Biochemist: The target is ribonuclease VapC from Verrucomicrobiota: MRRSTRPSMANEILFDTSGFFALINERDRMHNKAVAWIDAQRRRIRPVSTEWVVGETCTLLVARKRPHLVARFLNYVESSAALLLVNPDDMLLRAAKAMIRQQAEQSYSFVDCISFCLMKERSIRNAFTTDSHYRKAGFSAVLV

The starting design is an 84-residue minibinder: MPSPDDRRRERALRRLRRALLRRYRRERRAERRRGLDDPAGDNLGRLQKFFIMSEASSAGRELGLSDDEIDRVIDEARDEFLAE

Modelled complex:
Amino acid sequence: MRRSTRPSMANEILFDTSGFFALINERDRMHNKAVAWIDAQRRRIRPVSTEWVVGETCTLLVARKRPHLVARFLNYVESSAALLLVNPDDMLLRAAKAMIRQQAEQSYSFVDCISFCLMKERSIRNAFTTDSHYRKAGFSAVLV
Amino acid sequence: MPSPDDRRRERALRRLRRALLRRYRRERRAERRRGLDDPAGDNLGRLQKFFIMSEASSAGRELGLSDDEIDRVIDEARDEFLAE
């Protein structure tokens, strides 16, 4: 019988647009906190994100007059074997649309609702984000 | 006297260490190509080093290594890399 070495404490962390942007943009108000959090990680975590978050981050970089960073960001995200990069399927999109309809007054973005539904599906509790909407939705936001 | 399982574990540790060093050296080369005054590139490189560490943890678990063994190999590889 093989002895298991699987840790019961593997942590998945949802990486959101505001977290990526805070790390990349040295002028972001939360930049130093984002850098410090990344540098402090000694526990084994599995980063998770979605293609929609990646797209939103690229759009934000262009909107903030930093288009020269888009290719670098995509190269780093796409070259990682460790980042679980989810392309939302029809069921996840339907769940996100239902959430928006039921909780419209919370002003969640569609990308946030996709991430919240993914976090529920995978039992992810923590997000690398500066967005307080994550706490309103019942998750932990590690940068706030 | 090492058992067959101990020898398997030793090979897994050596493989993980070498893979880590290859990935760190590759990232250092990419950083040097970006130049000395590229703060945004440095922050993206930081994210990539974080991904390298996360990849090593996943690979080590698949090879049957404990978290303590994985942590030690990561620390040793980083120390060897920084001493270069």

How does it sit?

Structural biologist: Every structure and outcome here is a computed prediction, with nothing measured in a lab. The binder's second helix lays L44, L47, F50 and F51 against a largely hydrophobic target surface that includes F15, F20, I24, F73 and Y76. Around that patch, binder R46 pairs with target D39, and acidic residues from a loop and the third helix meet target R72, R42 and R44.

Biochemist: What does D38->Y + L44->Q do to the binder?

Structural biologist: The predicted effect is negative. Loop residue D38 starts with a salt bridge to target R72, and L44 nestles among target I24, R72, F73 and Y76. The variant cannot be placed reliably. Losing the charge pair or putting an amide in that greasy site could be responsible.

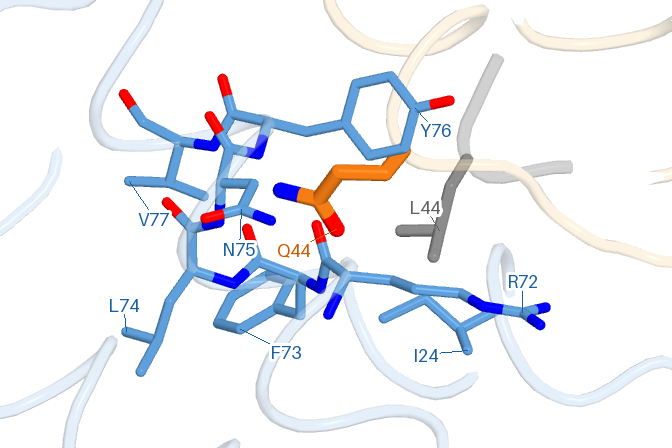
L44->Q laid onto the earlier pose near target I24, F73 and Y76, with the old side chain gray, the new one orange and target residues blue. Only one of the repeated predictions is pictured each time, with dashes for its possible hydrogen bonds; the text counts only contacts that most of the models share.

Biochemist: And L44->P + D71->E?

Structural biologist: Also negative, with no dependable binding mode predicted. Proline may distort the second helix. In the third, glutamate keeps the charge that pairs D71 with target R44, so it seems the milder mutation, though neither is isolated.

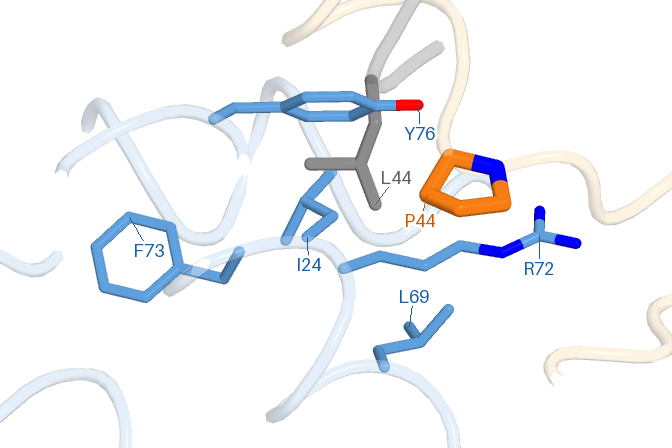
L44->P beside target I24, L69, F73 and Y76.

Biochemist: What about R61->K?

Structural biologist: The predicted effect is neutral, so the starting design remains the current lead. This second-helix arginine only grazes target R44, and lysine leaves a positive charge beside that positive residue.

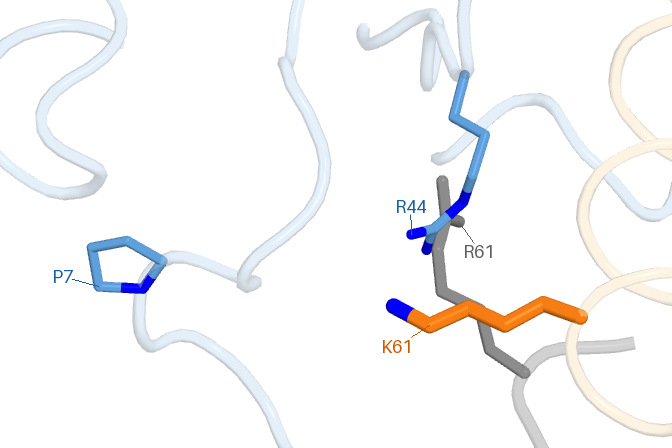
R61->K with target P7 and R44.

Biochemist: How does F51->M + E55->F fare?

Structural biologist: It comes out negative. F51 rests on target P47, S80 and L83, while E55, a helical turn along, hydrogen-bonds to the backbone of target A81. The new placement is uncertain, but methionine lacks the ring and a phenylalanine side chain cannot make that bond.

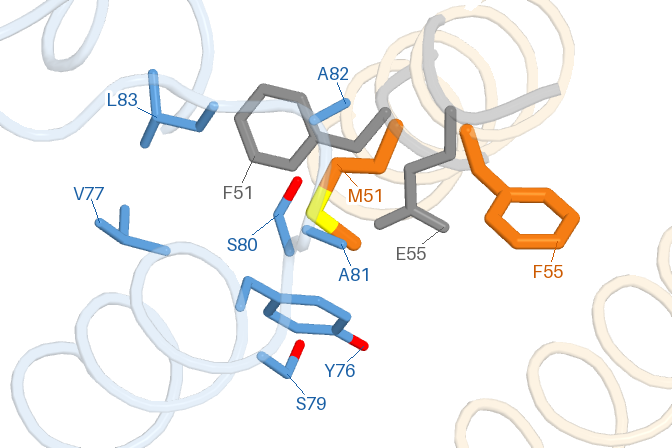
F51->M + E55->F laid onto the earlier pose near target S80, A81 and L83.

Biochemist: What happens with P39->A + G45->Q + F50->Y + D71->E?

Structural biologist: The prediction is negative, and the pose is unresolved. P39 and G45 only skim the target, whereas F50 sits among target F15, I38, Q41, I45 and P47. Burying a hydroxyl there could be costly, but any of these mutations might contribute.

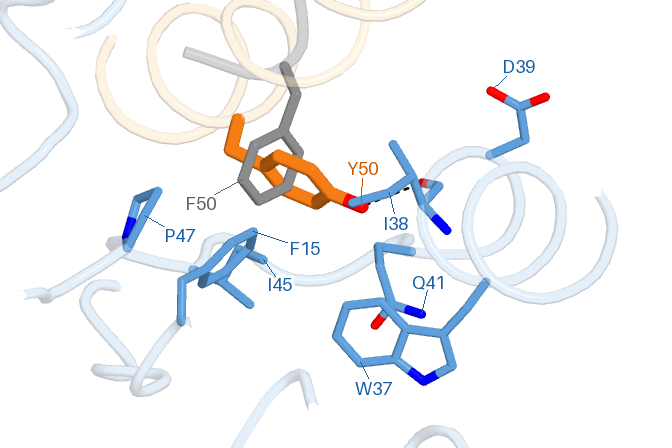
F50->Y among target F15, I38, I45 and P47.

Biochemist: And L44->I + F51->W?

Structural biologist: Its predicted effect is neutral, and neither mutation is kept. Isoleucine retains target I24, R72 and Y76 but loses F73, while tryptophan shifts onto target A81. Other contacts come and go, suggesting that a branched hydrophobe and a larger ring are tolerated with some rearrangement.

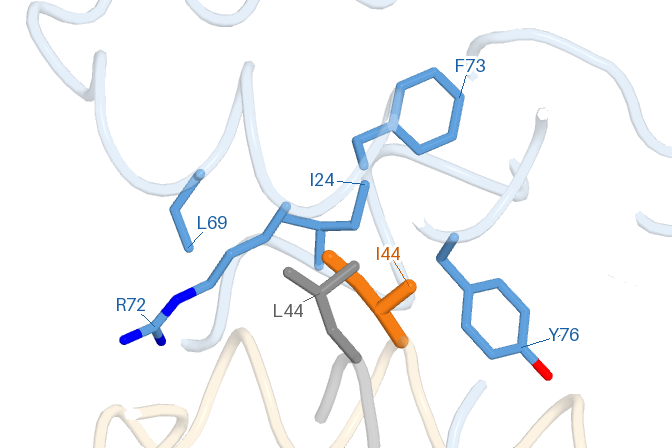
L44->I near target I24, R72, F73 and Y76.

Biochemist: What of R23->L + S57->P?

Structural biologist: Negative, without a trustworthy predicted pose. First-helix R23 hardly reaches target S79, and S57 lies against target R44. Proline disrupting the second helix is a plausible cause.

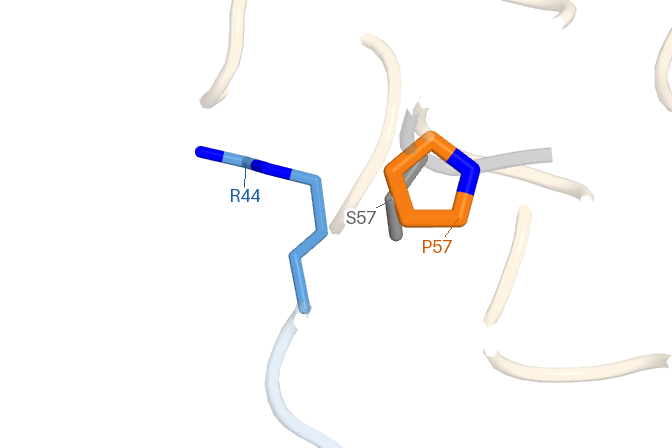
S57->P beside target R44.

Biochemist: What does L36->W do?

Structural biologist: The predicted effect is positive, making this the current lead. The loop leucine has no consistent partner, but tryptophan lies against target A71 and R72. Its broad ring probably extends the interface, outweighing a lost contact between binder A40 and target L69.

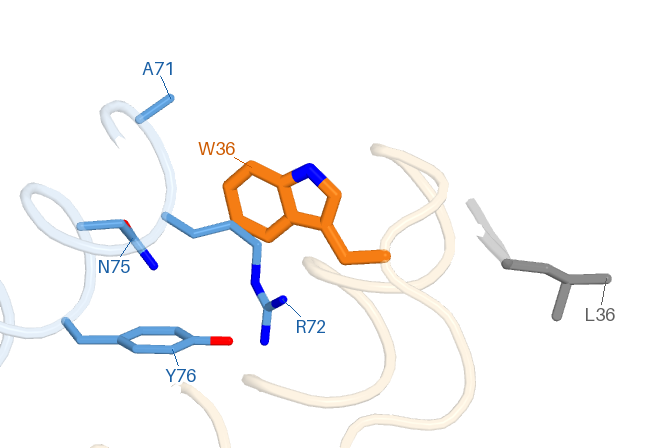
L36->W near target A71, R72, N75 and Y76, with the old binder laid onto the new pose.

Biochemist: And L44->M on that background?

Structural biologist: Here the predicted effect is negative. Methionine touches the same target residues as leucine: I24, L69, R72, F73 and Y76. The contacts don't clearly explain the result, though ordering a more flexible side chain may carry a cost.

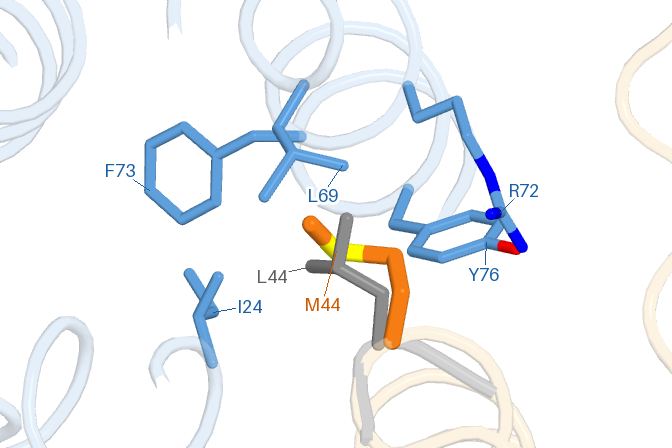
L44->M among target I24, L69, F73 and Y76.

Biochemist: How about N43->R + F51->R?

Structural biologist: Strongly negative, and the prediction settles on no convincing arrangement. In the current lead, second-helix N43 touches target I24 and H31, while F51 fits among target P47, Y76, V77, S80 and L83. Arginine likely suits that mostly nonpolar site poorly, and added positive charge may repel this arginine-rich target.

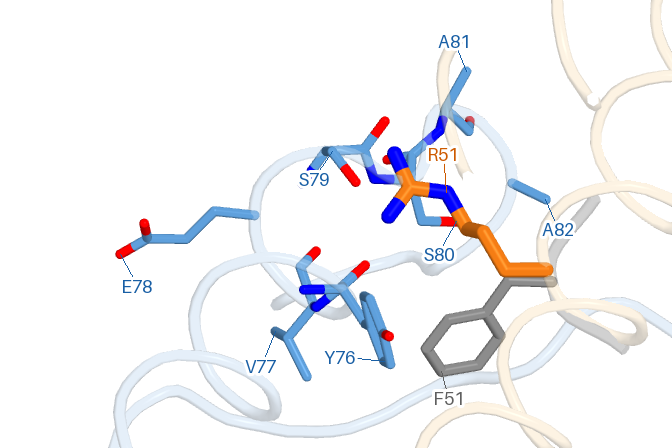
F51->R laid onto the earlier pose near target Y76, V77 and S80.

Biochemist: What comes of E31->N + R61->E?

Structural biologist: A strongly positive predicted effect, so both join the current lead. In the first helix, asparagine keeps E31's hydrogen bond to target Y76 and adds packing against it. E61 only brushes target R44, but replaces an arginine that probably repels it. Binder W36 also gains contact with target Y76. The credit cannot be divided between the mutations.

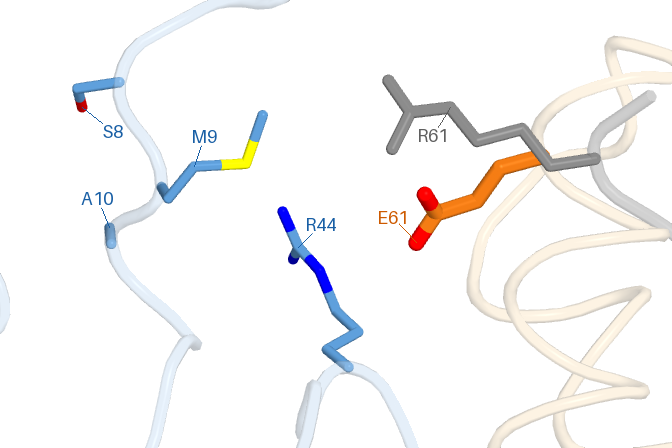
R61->E with target S8, M9, A10 and R44.

Biochemist: And P39->A + S54->Q?

Structural biologist: The predicted effect is positive, and both carry forward. Neither residue at loop position 39 holds a target contact. In the second helix, glutamine preserves serine's hydrogen bond to the backbone of target I45 and also packs against that residue, so its reach may help. Binder S58 gains a hydrogen bond to target R44.

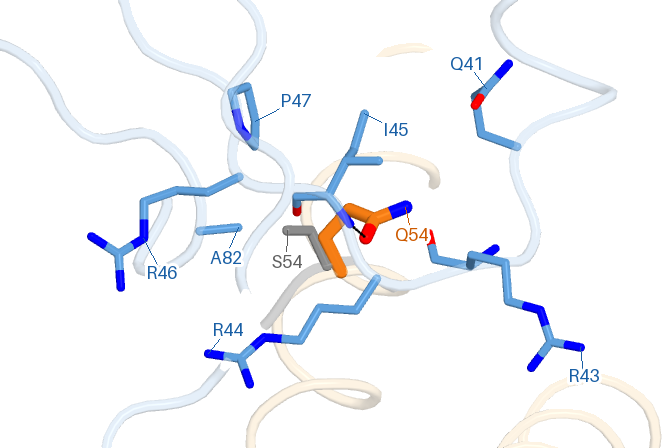
S54->Q near target R43, R44 and I45.

Biochemist: What about R78->E?

Structural biologist: Neutral in the prediction, and not adopted. Third-helix R78 sits near the like charge of target R42, while glutamate finds no lasting partner. That repulsion may simply matter little.

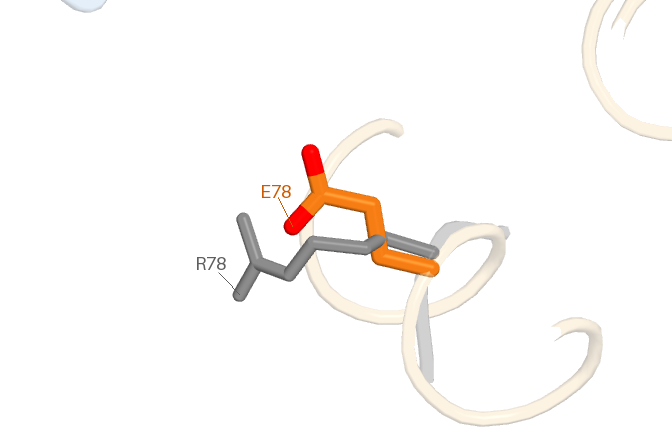
R78->E, with no target residue close enough to draw.

Biochemist: How does R46->L + F51->L turn out?

Structural biologist: Its predicted effect is negative. Position 46 keeps target V35 but loses I38 and the salt bridge to D39. Position 51 retains only target S80 from phenylalanine's broad footprint. Either loss could explain the decline.

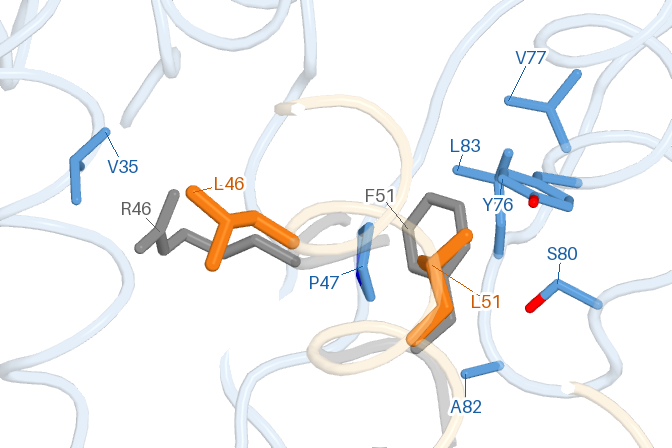
R46->L + F51->L with target V35, P47, S80 and L83.

Biochemist: And A40->P + S57->I + S58->A + F81->V?

Structural biologist: Together their predicted effect is positive, and this variant becomes the current lead. Positions 40 and 81 make no steady contact before or after. I57 covers target R43 as well as R44, while A58 stays against R44 without serine's hydrogen bond. Nonpolar packing along those arginines may help, as may a new salt bridge from binder D71 to target R42.

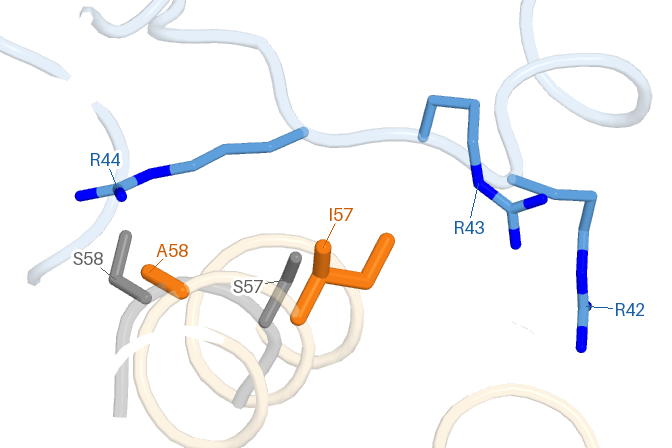
S57->I + S58->A beside target R42, R43 and R44.

Biochemist: What does L13->V + D71->A do?

Structural biologist: The predicted effect is neutral, so the current lead stands. First-helix position 13 has no regular target partner either way. Alanine gives up D71's salt bridges to target R42 and R43, which suggests they are dispensable here.

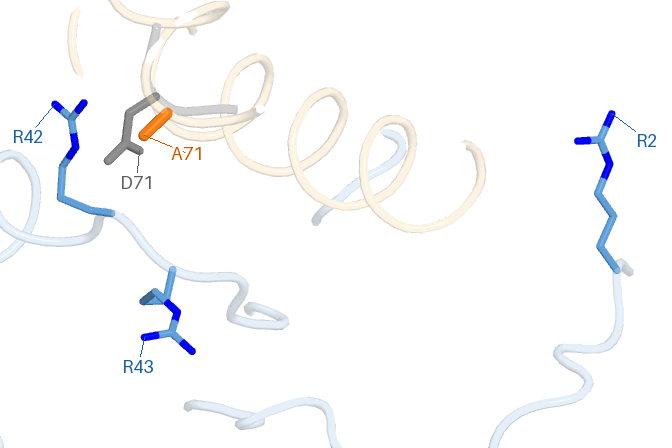
D71->A near target R2, R42 and R43.

Biochemist: Which design is best overall?

Structural biologist: The one carrying E31->N + L36->W + P39->A + A40->P + S54->Q + S57->I + S58->A + R61->E + F81->V. It is predicted to be far better than the start, with a confidently modelled interface: MPSPDDRRRERALRRLRRALLRRYRRERRANRRRGWDDAPGDNLGRLQKFFIMQEAIAAGEELGLSDDEIDRVIDEARDEVLAE

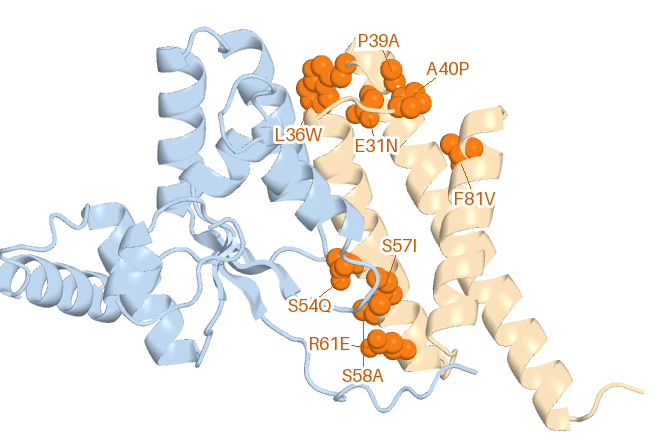
The final complex, with the target pale blue, the binder pale orange and side chains that differ from the start as orange spheres.

Biochemist: So what does this target want from a binder?

Structural biologist: The predictions favor a hydrophobic helix face built from L44, L47, F50 and F51, with R46 alongside to pair with target D39. Position 44 appears to prefer a branched hydrophobe and 51 an aromatic ring, while L47 is never varied.

On one flank, they favor tryptophan at 36 against target A71 and R72, the only gain traced to a single mutation, with N31 bonding to target Y76. On the other, the favored designs use Q54 to reach the target backbone and I57 and A58 to pack along its arginines. E61 ends up in a salt bridge with target R44, whereas the charges at binder positions 71 and 78 seem less important.

The predictions disfavor methionine at 44. From combined mutations, they also suggest avoiding proline within the second helix, polar or charged side chains on its hydrophobic face, and loss of the ring at 51.